Student: The target is a bacterial peptidyl-prolyl cis-trans isomerase: MNTPAVTSTTPTPPTPPSAAAPVYPSAVTELTKIDTVVGTGTIAATGGTTRVHYTGWLFVPGEGGAAGSKGKKFDSSLDRNDPFEFTIGQRRVIAGWEQGVAGMAVGGKRTLIIPPALGYGARGAGGAIPPNATLVFEIELLAVK

The starting design is a 78-residue minibinder: EEEEEEEEEEEERREEMEELREQLRELRELFEENGYDVDYDEFDEYFDEEYRQRYGFLVFMYRSKKRYLRELEEEARR

How does it sit?

Tutor: All structures and outcomes here are computed, not measured. The binder's second helix sets Phe57 among the target's aromatic side chains, with Leu58 and Phe60 alongside and polar contacts around them. This design is our first baseline, the best so far, on which substitutions are made.

Student: Take Phe43→Gln/Leu58→Met. Phe43 grazes target Arg92, and Leu58 rests on target Tyr120 and Ala125. Is binding stronger or weaker?

Tutor: Much weaker, by prediction. Gln43 makes no lasting contact and Met58 keeps only Tyr120. Phe43 may support the binder's loop, but neither substitution is isolated.

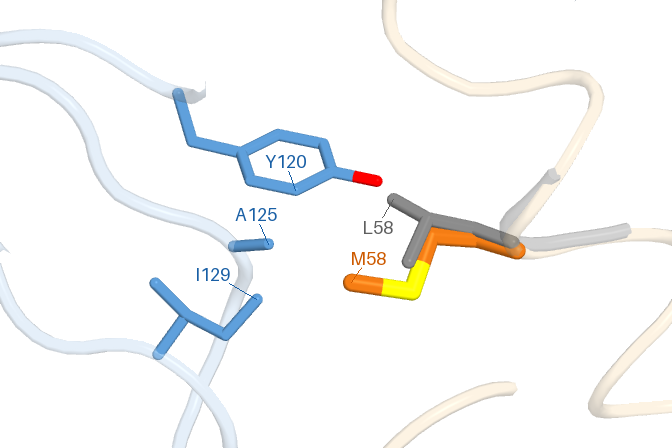
Leu58→Met near target Tyr120 and Ala125, with the old side chain gray, the new orange and target residues blue. Only one of the repeated predictions is pictured each time, with dashes for its possible hydrogen bonds; a bond that most other predictions lack is treated as absent in the text.

Student: Asp44 pairs with target Arg92, Lys65 with target Asp75, and Phe60 lies against target Tyr54, Asp82 and Phe84. Does Asp44→Gln/Phe60→Met/Lys65→Pro improve binding?

Tutor: No, predicted binding is far worse. No reliable pose emerges; plausibly, proline disrupts the helix while the salt bridges go.

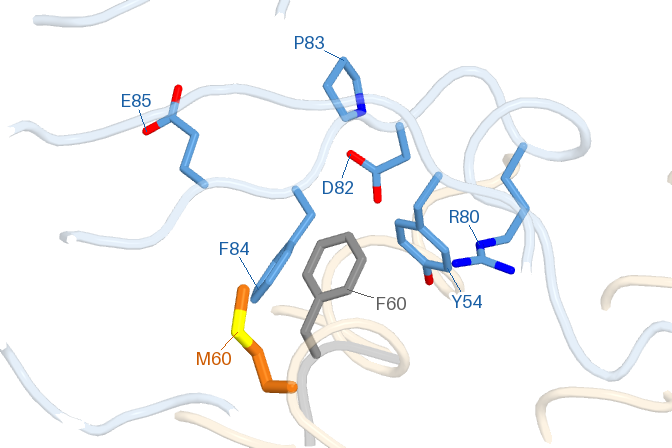
Phe60→Met overlaid on the baseline pose, near target Tyr54 and Phe84.

Student: In Glu19→Tyr/Phe31→Tyr/Met61→Arg, only Met61 starts with a steady contact, to target Asp75. Is the change favorable?

Tutor: No, it is modelled as highly unfavorable. The binder's placement becomes uncertain, so contacts cannot explain why.

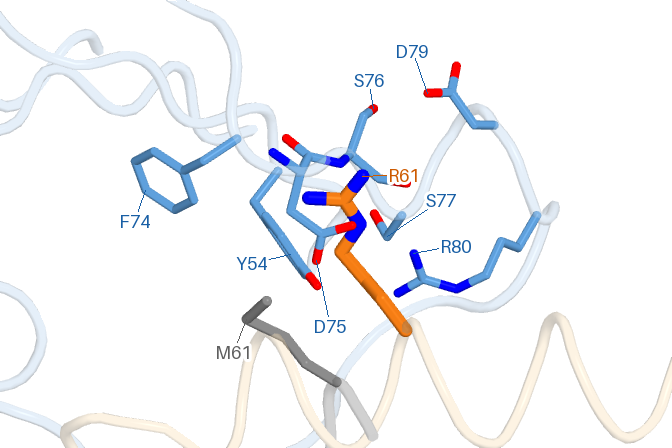
Met61→Arg overlaid on the baseline pose, near target Asp75 and Arg80.

Student: Phe57 nestles among target Tyr54, Phe84, Trp97 and Phe137, and Arg67 pairs with target Asp82. Is Phe57→Asn/Arg67→Asp beneficial?

Tutor: No, it is predicted to be very detrimental. The pose is unresolved, but asparagine probably suits the greasy pocket poorly, and Asp67 could repel Asp82.

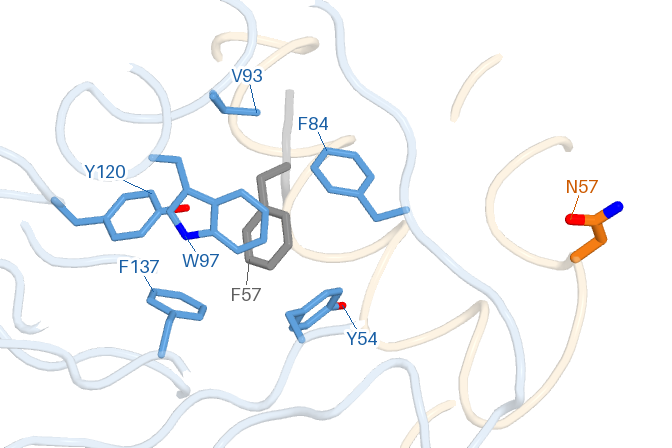
Phe57→Asn overlaid on the baseline pose, near target Trp97 and Phe137.

Student: Phe57→Glu/Lys65→Arg changes that pocket residue and the partner of target Asp75. Assess whether it damages binding.

Tutor: It does; computed binding suffers badly. No dependable pose results. Arginine keeps the positive charge, so burying glutamate is the likelier problem.

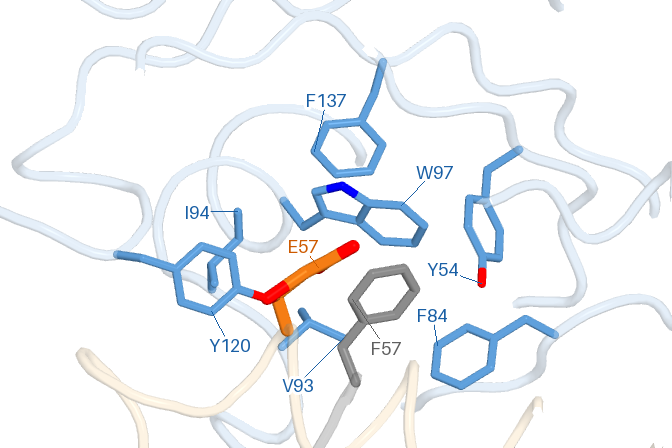
Phe57→Glu among target Tyr54, Trp97 and Phe137.

Student: Leu58 touches target Tyr120 and Ala125, and Ser64 hydrogen-bonds to target Arg80 and Asp82. Does Leu58→Phe/Ser64→Trp weaken the interaction?

Tutor: Yes, greatly, in the prediction. The binder cannot be placed confidently, perhaps because the larger side chains crowd the interface.

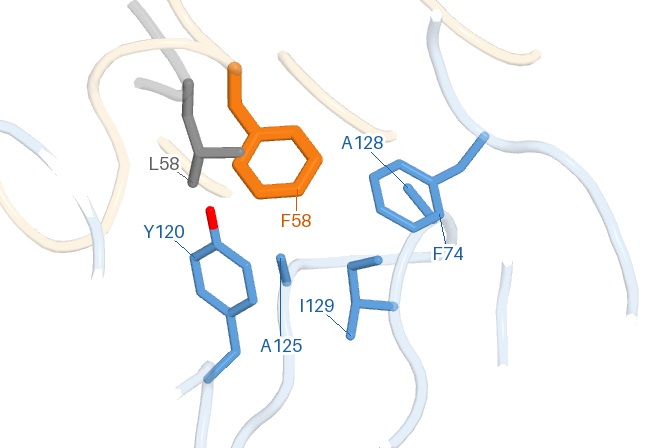
Leu58→Phe near target Tyr120 and Ala125.

Student: Glu49 pairs with target Arg91, Phe60 covers target Tyr54 and Phe84, and Tyr68 leans on target Arg80. With Glu49→Lys/Phe60→Leu/Tyr68→His, stronger or weaker?

Tutor: Far weaker, as modelled. The pose is uncertain, though lysine would be expected to repel Arg91.

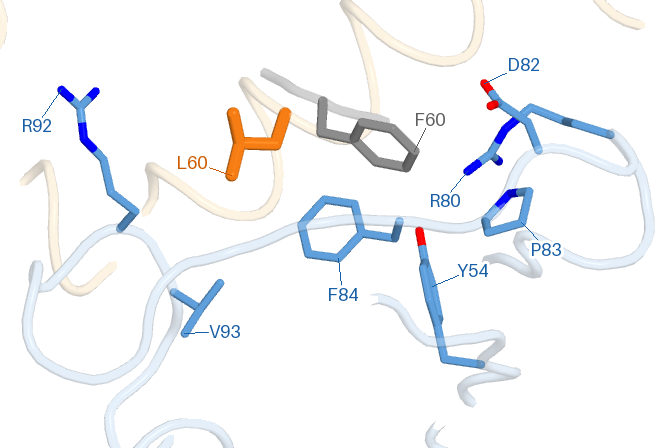
Phe60→Leu near target Tyr54, Asp82 and Phe84.

Student: Phe43→Tyr/Phe60→Arg alters the ring grazing target Arg92 and the one on target Tyr54, Asp82 and Phe84. Does it improve binding?

Tutor: No, predicted binding worsens. Tyr43 still grazes Arg92. Arg60 keeps Phe84 and hydrogen-bonds to the backbone of target Glu85, but leaves Tyr54 and Asp82. That bond apparently cannot replace the ring's packing.

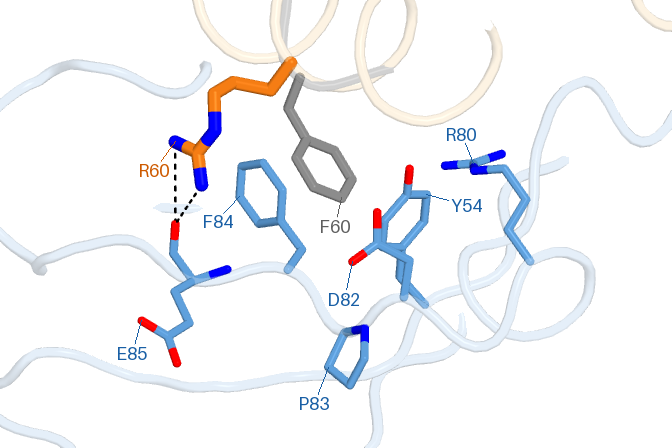
Phe60→Arg near target Phe84 and Glu85.

Student: Arg52→Trp/Phe60→Ala removes a positive charge beside target Arg92, along with that same ring at 60. Is it favorable?

Tutor: No, it is computed to be unfavorable. Trp52 lies against Arg92, while Ala60 reaches only target Phe84. Binder Phe57 gains a backbone hydrogen bond to Arg92, and binder Gln53 loses its bond to target Val93. Lost packing may outweigh the relieved repulsion.

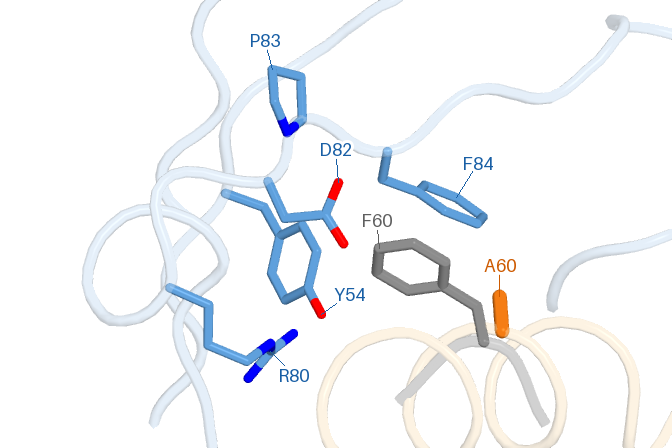
Phe60→Ala near target Tyr54 and Phe84.

Student: Glu49 pairs with target Arg91, while Gln53's side chain hydrogen-bonds to Arg91 and the backbone of target Val93. Can Glu49→Tyr/Gln53→Leu be regarded as beneficial?

Tutor: No, it is predicted to be detrimental. Tyr49 trades the salt bridge for a hydrogen bond. Leu53 keeps backbone bonds to target Arg91 and Ile94, but its side chain can form none. These polar losses probably account for the decline.

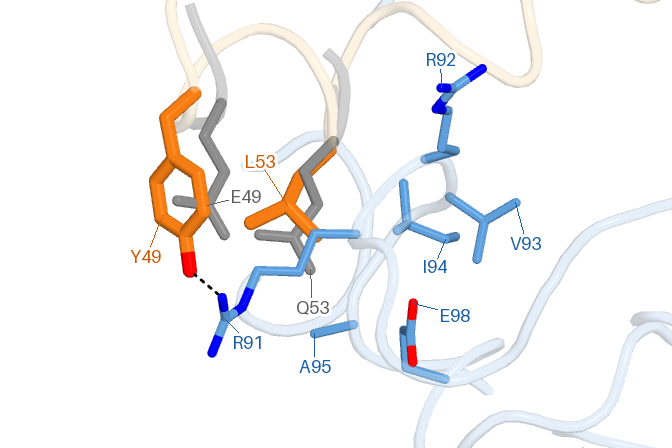
Glu49→Tyr/Gln53→Leu near target Arg91 and Val93.

Student: Phe60→Asp/Ser64→Ala removes the ring on target Tyr54 and Phe84 and the hydroxyl bonded to target Arg80 and Asp82. Does it damage binding?

Tutor: It does; modelled binding suffers. Asp60 keeps Phe84 and forms a salt bridge with target Arg92, while Ala64 merely touches Arg80. The new charge pair seems insufficient to repay the lost packing and hydrogen bonds.

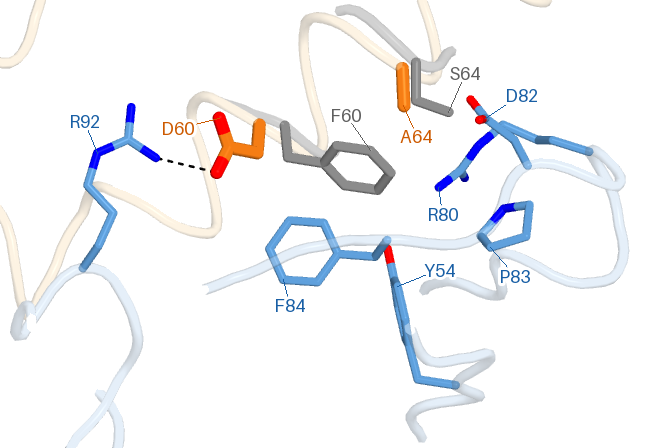
Phe60→Asp/Ser64→Ala near target Arg80, Phe84 and Arg92.

Student: Glu26 brushes target Gly127 and Ala128, Phe57 fills the pocket, and Tyr68 meets target Arg80. Does Glu26→Tyr/Phe57→Leu/Tyr68→Leu weaken the interaction?

Tutor: Yes, the predicted interaction weakens sharply. Yet both leucines keep the old partners, and Tyr26 hydrogen-bonds to the target backbone from Ala125 to Ala128. The contacts don't explain this result.

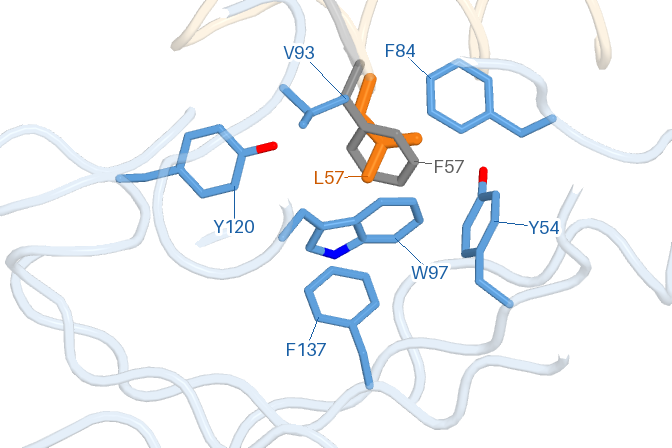
Phe57→Leu among target Tyr54, Phe84 and Trp97.

Student: Gln53 bonds to target Arg91, Val93 and Ile94, Arg54 to the backbone of target Tyr120 and Gly124, and Phe57 occupies the pocket. Is Gln53→Met/Arg54→Asn/Phe57→Leu stronger or weaker?

Tutor: Neither; predicted binding is about equal, so the baseline stays. Met53 disengages, Asn54 makes only glancing contact, and Leu57 holds the pocket. New contacts, from binder Gly56 to target Arg92 and binder Phe60 to target Pro83, may compensate.

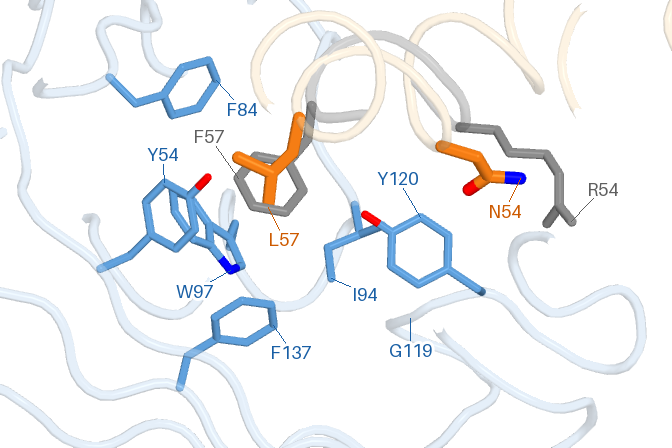
Arg54→Asn/Phe57→Leu near target Ile94, Trp97 and Tyr120.

Student: Phe43 skims target Arg92, while Lys65 and Arg67 pair with target Asp75 and Asp82. Does Phe43→Tyr/Lys65→Ser/Arg67→Val improve binding?

Tutor: No, computed binding is much worse. There is no trustworthy pose, but losing the salt bridges is a plausible cause.

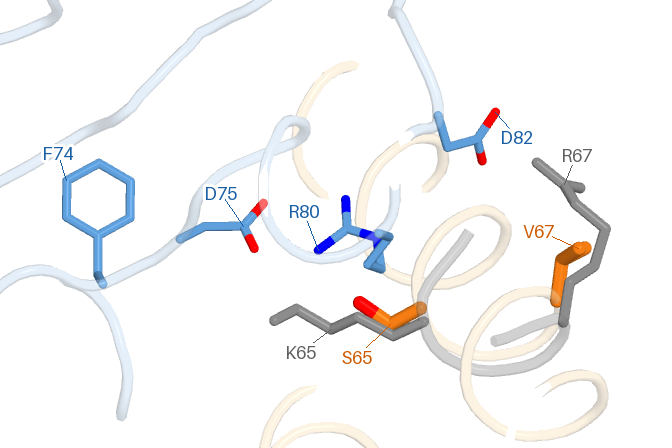
Lys65→Ser/Arg67→Val overlaid on the baseline pose, near target Asp75 and Asp82.

Student: Phe57→Leu/Leu58→Ile changes the pocket residue and its neighbor on target Tyr120 and Ala125. Is that favorable?

Tutor: Yes, it is predicted to be favorable and becomes the baseline. Leu57 keeps the aromatic partners, Ile58 touches only Tyr120, and binder Phe60 gains target Pro83. Leucine may seat more comfortably, though its mixed showing elsewhere leaves the credit uncertain.

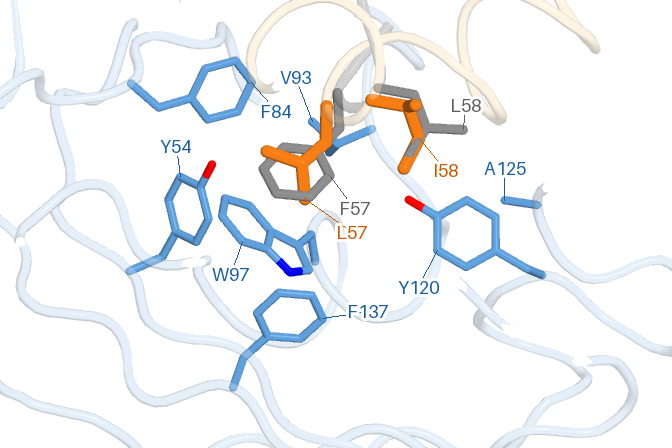
Phe57→Leu/Leu58→Ile near target Trp97, Tyr120 and Phe137.

Student: Glu1 has no steady partner, Tyr51 grazes target Arg123, and Arg54 bonds to target Tyr120 and Gly124. Is Glu1→Phe/Tyr51→Gln/Arg54→Leu beneficial?

Tutor: No, it is modelled as inconsequential and is not kept. Phe1 and Gln51 make no lasting contact. Leu54 rests on Tyr120 and Arg123, and shedding repulsion from Arg123 may offset the lost hydrogen bonds.

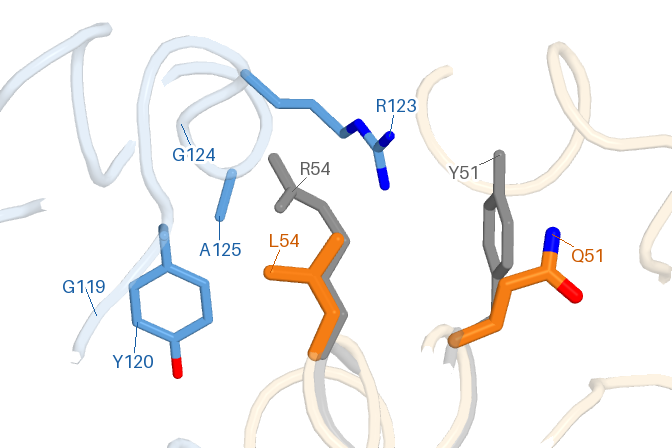
Tyr51→Gln/Arg54→Leu near target Tyr120 and Arg123.

Student: In this baseline, Glu26 and Asn34 lack steady contacts, and Ile58 touches target Tyr120. Assess whether Glu26→Ile/Asn34→Glu/Ile58→Leu damages binding.

Tutor: It doesn't; predicted binding improves, making this the baseline. Ile26 settles against target Gly127 and Ala128, and Glu34 forms a salt bridge with target Arg123. Leu58 keeps Tyr120, and binder Met61 gains target Phe74. The first helix's added grip on the target loop probably helps, though no substitution is isolated.

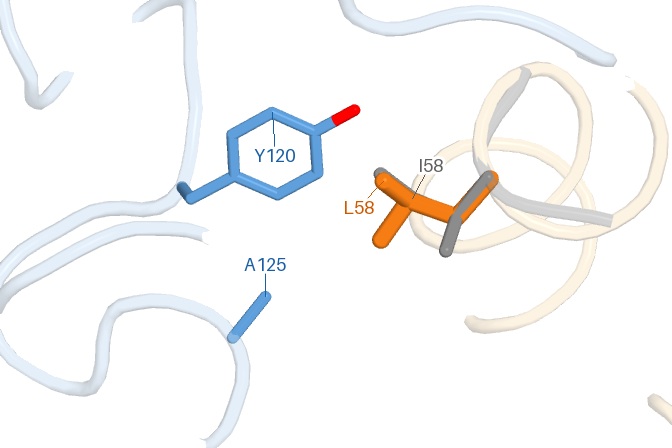
Ile58→Leu near target Tyr120 and Ala125.

Student: Phe43 still brushes target Arg92, and Arg54 holds target Tyr120, Arg123 and Gly124. Does Phe43→Gln/Arg54→Asn weaken the interaction?

Tutor: Yes, severely, by prediction. Gln43 disengages, Asn54 shifts to target Arg91 and Ile94, and binder Asp44 and Glu49 lose their salt bridges. Asn54 also appears in a neutral variant, whereas both Gln43 variants fare badly, so suspicion falls on Gln43.

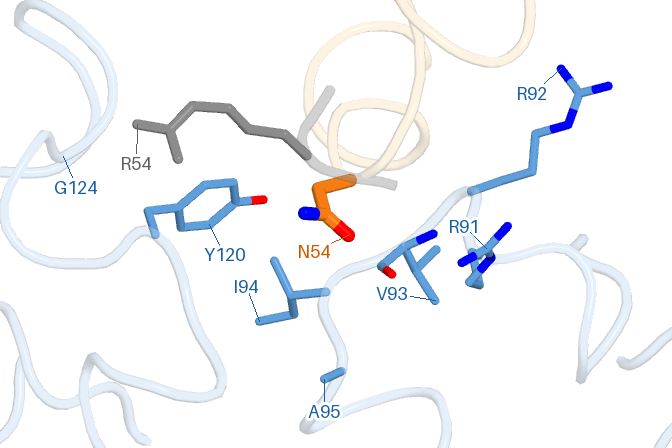
Arg54→Asn near target Arg91, Ile94 and Tyr120.

Student: Which design is best overall?

Tutor: The one carrying Glu26→Ile/Asn34→Glu/Phe57→Leu, with Leu58 restored. It has a confidently modelled interface and is predicted to bind far better than the start: EEEEEEEEEEEERREEMEELREQLRILRELFEEEGYDVDYDEFDEYFDEEYRQRYGLLVFMYRSKKRYLRELEEEARR

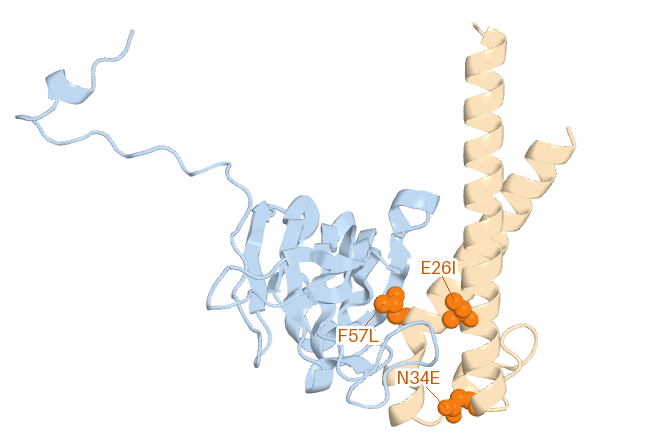
The final complex, with the target pale blue, the binder pale orange and side chains that differ from the start as orange spheres.

Student: What does this target want from a binder?

Tutor: The predictions favor a hydrophobic center: leucine at 57 in the aromatic pocket, leucine or isoleucine at 58 against target Tyr120, and phenylalanine at 60. Around it, they favor acids at 34, 44 and 49 facing target arginines, bases at 65 and 67 facing target aspartates, hydrogen bonds from Gln53 and Ser64, and isoleucine at 26. Binder position 54 seems more tolerant.

Because the substitutions come in groups, these single-position lessons are inferences. The predictions argue against polar residues at 57, losing the ring at 60, added bulk at 58 and 64 together, glutamine at 43, proline in the binding helix, and removing or reversing the paired charges.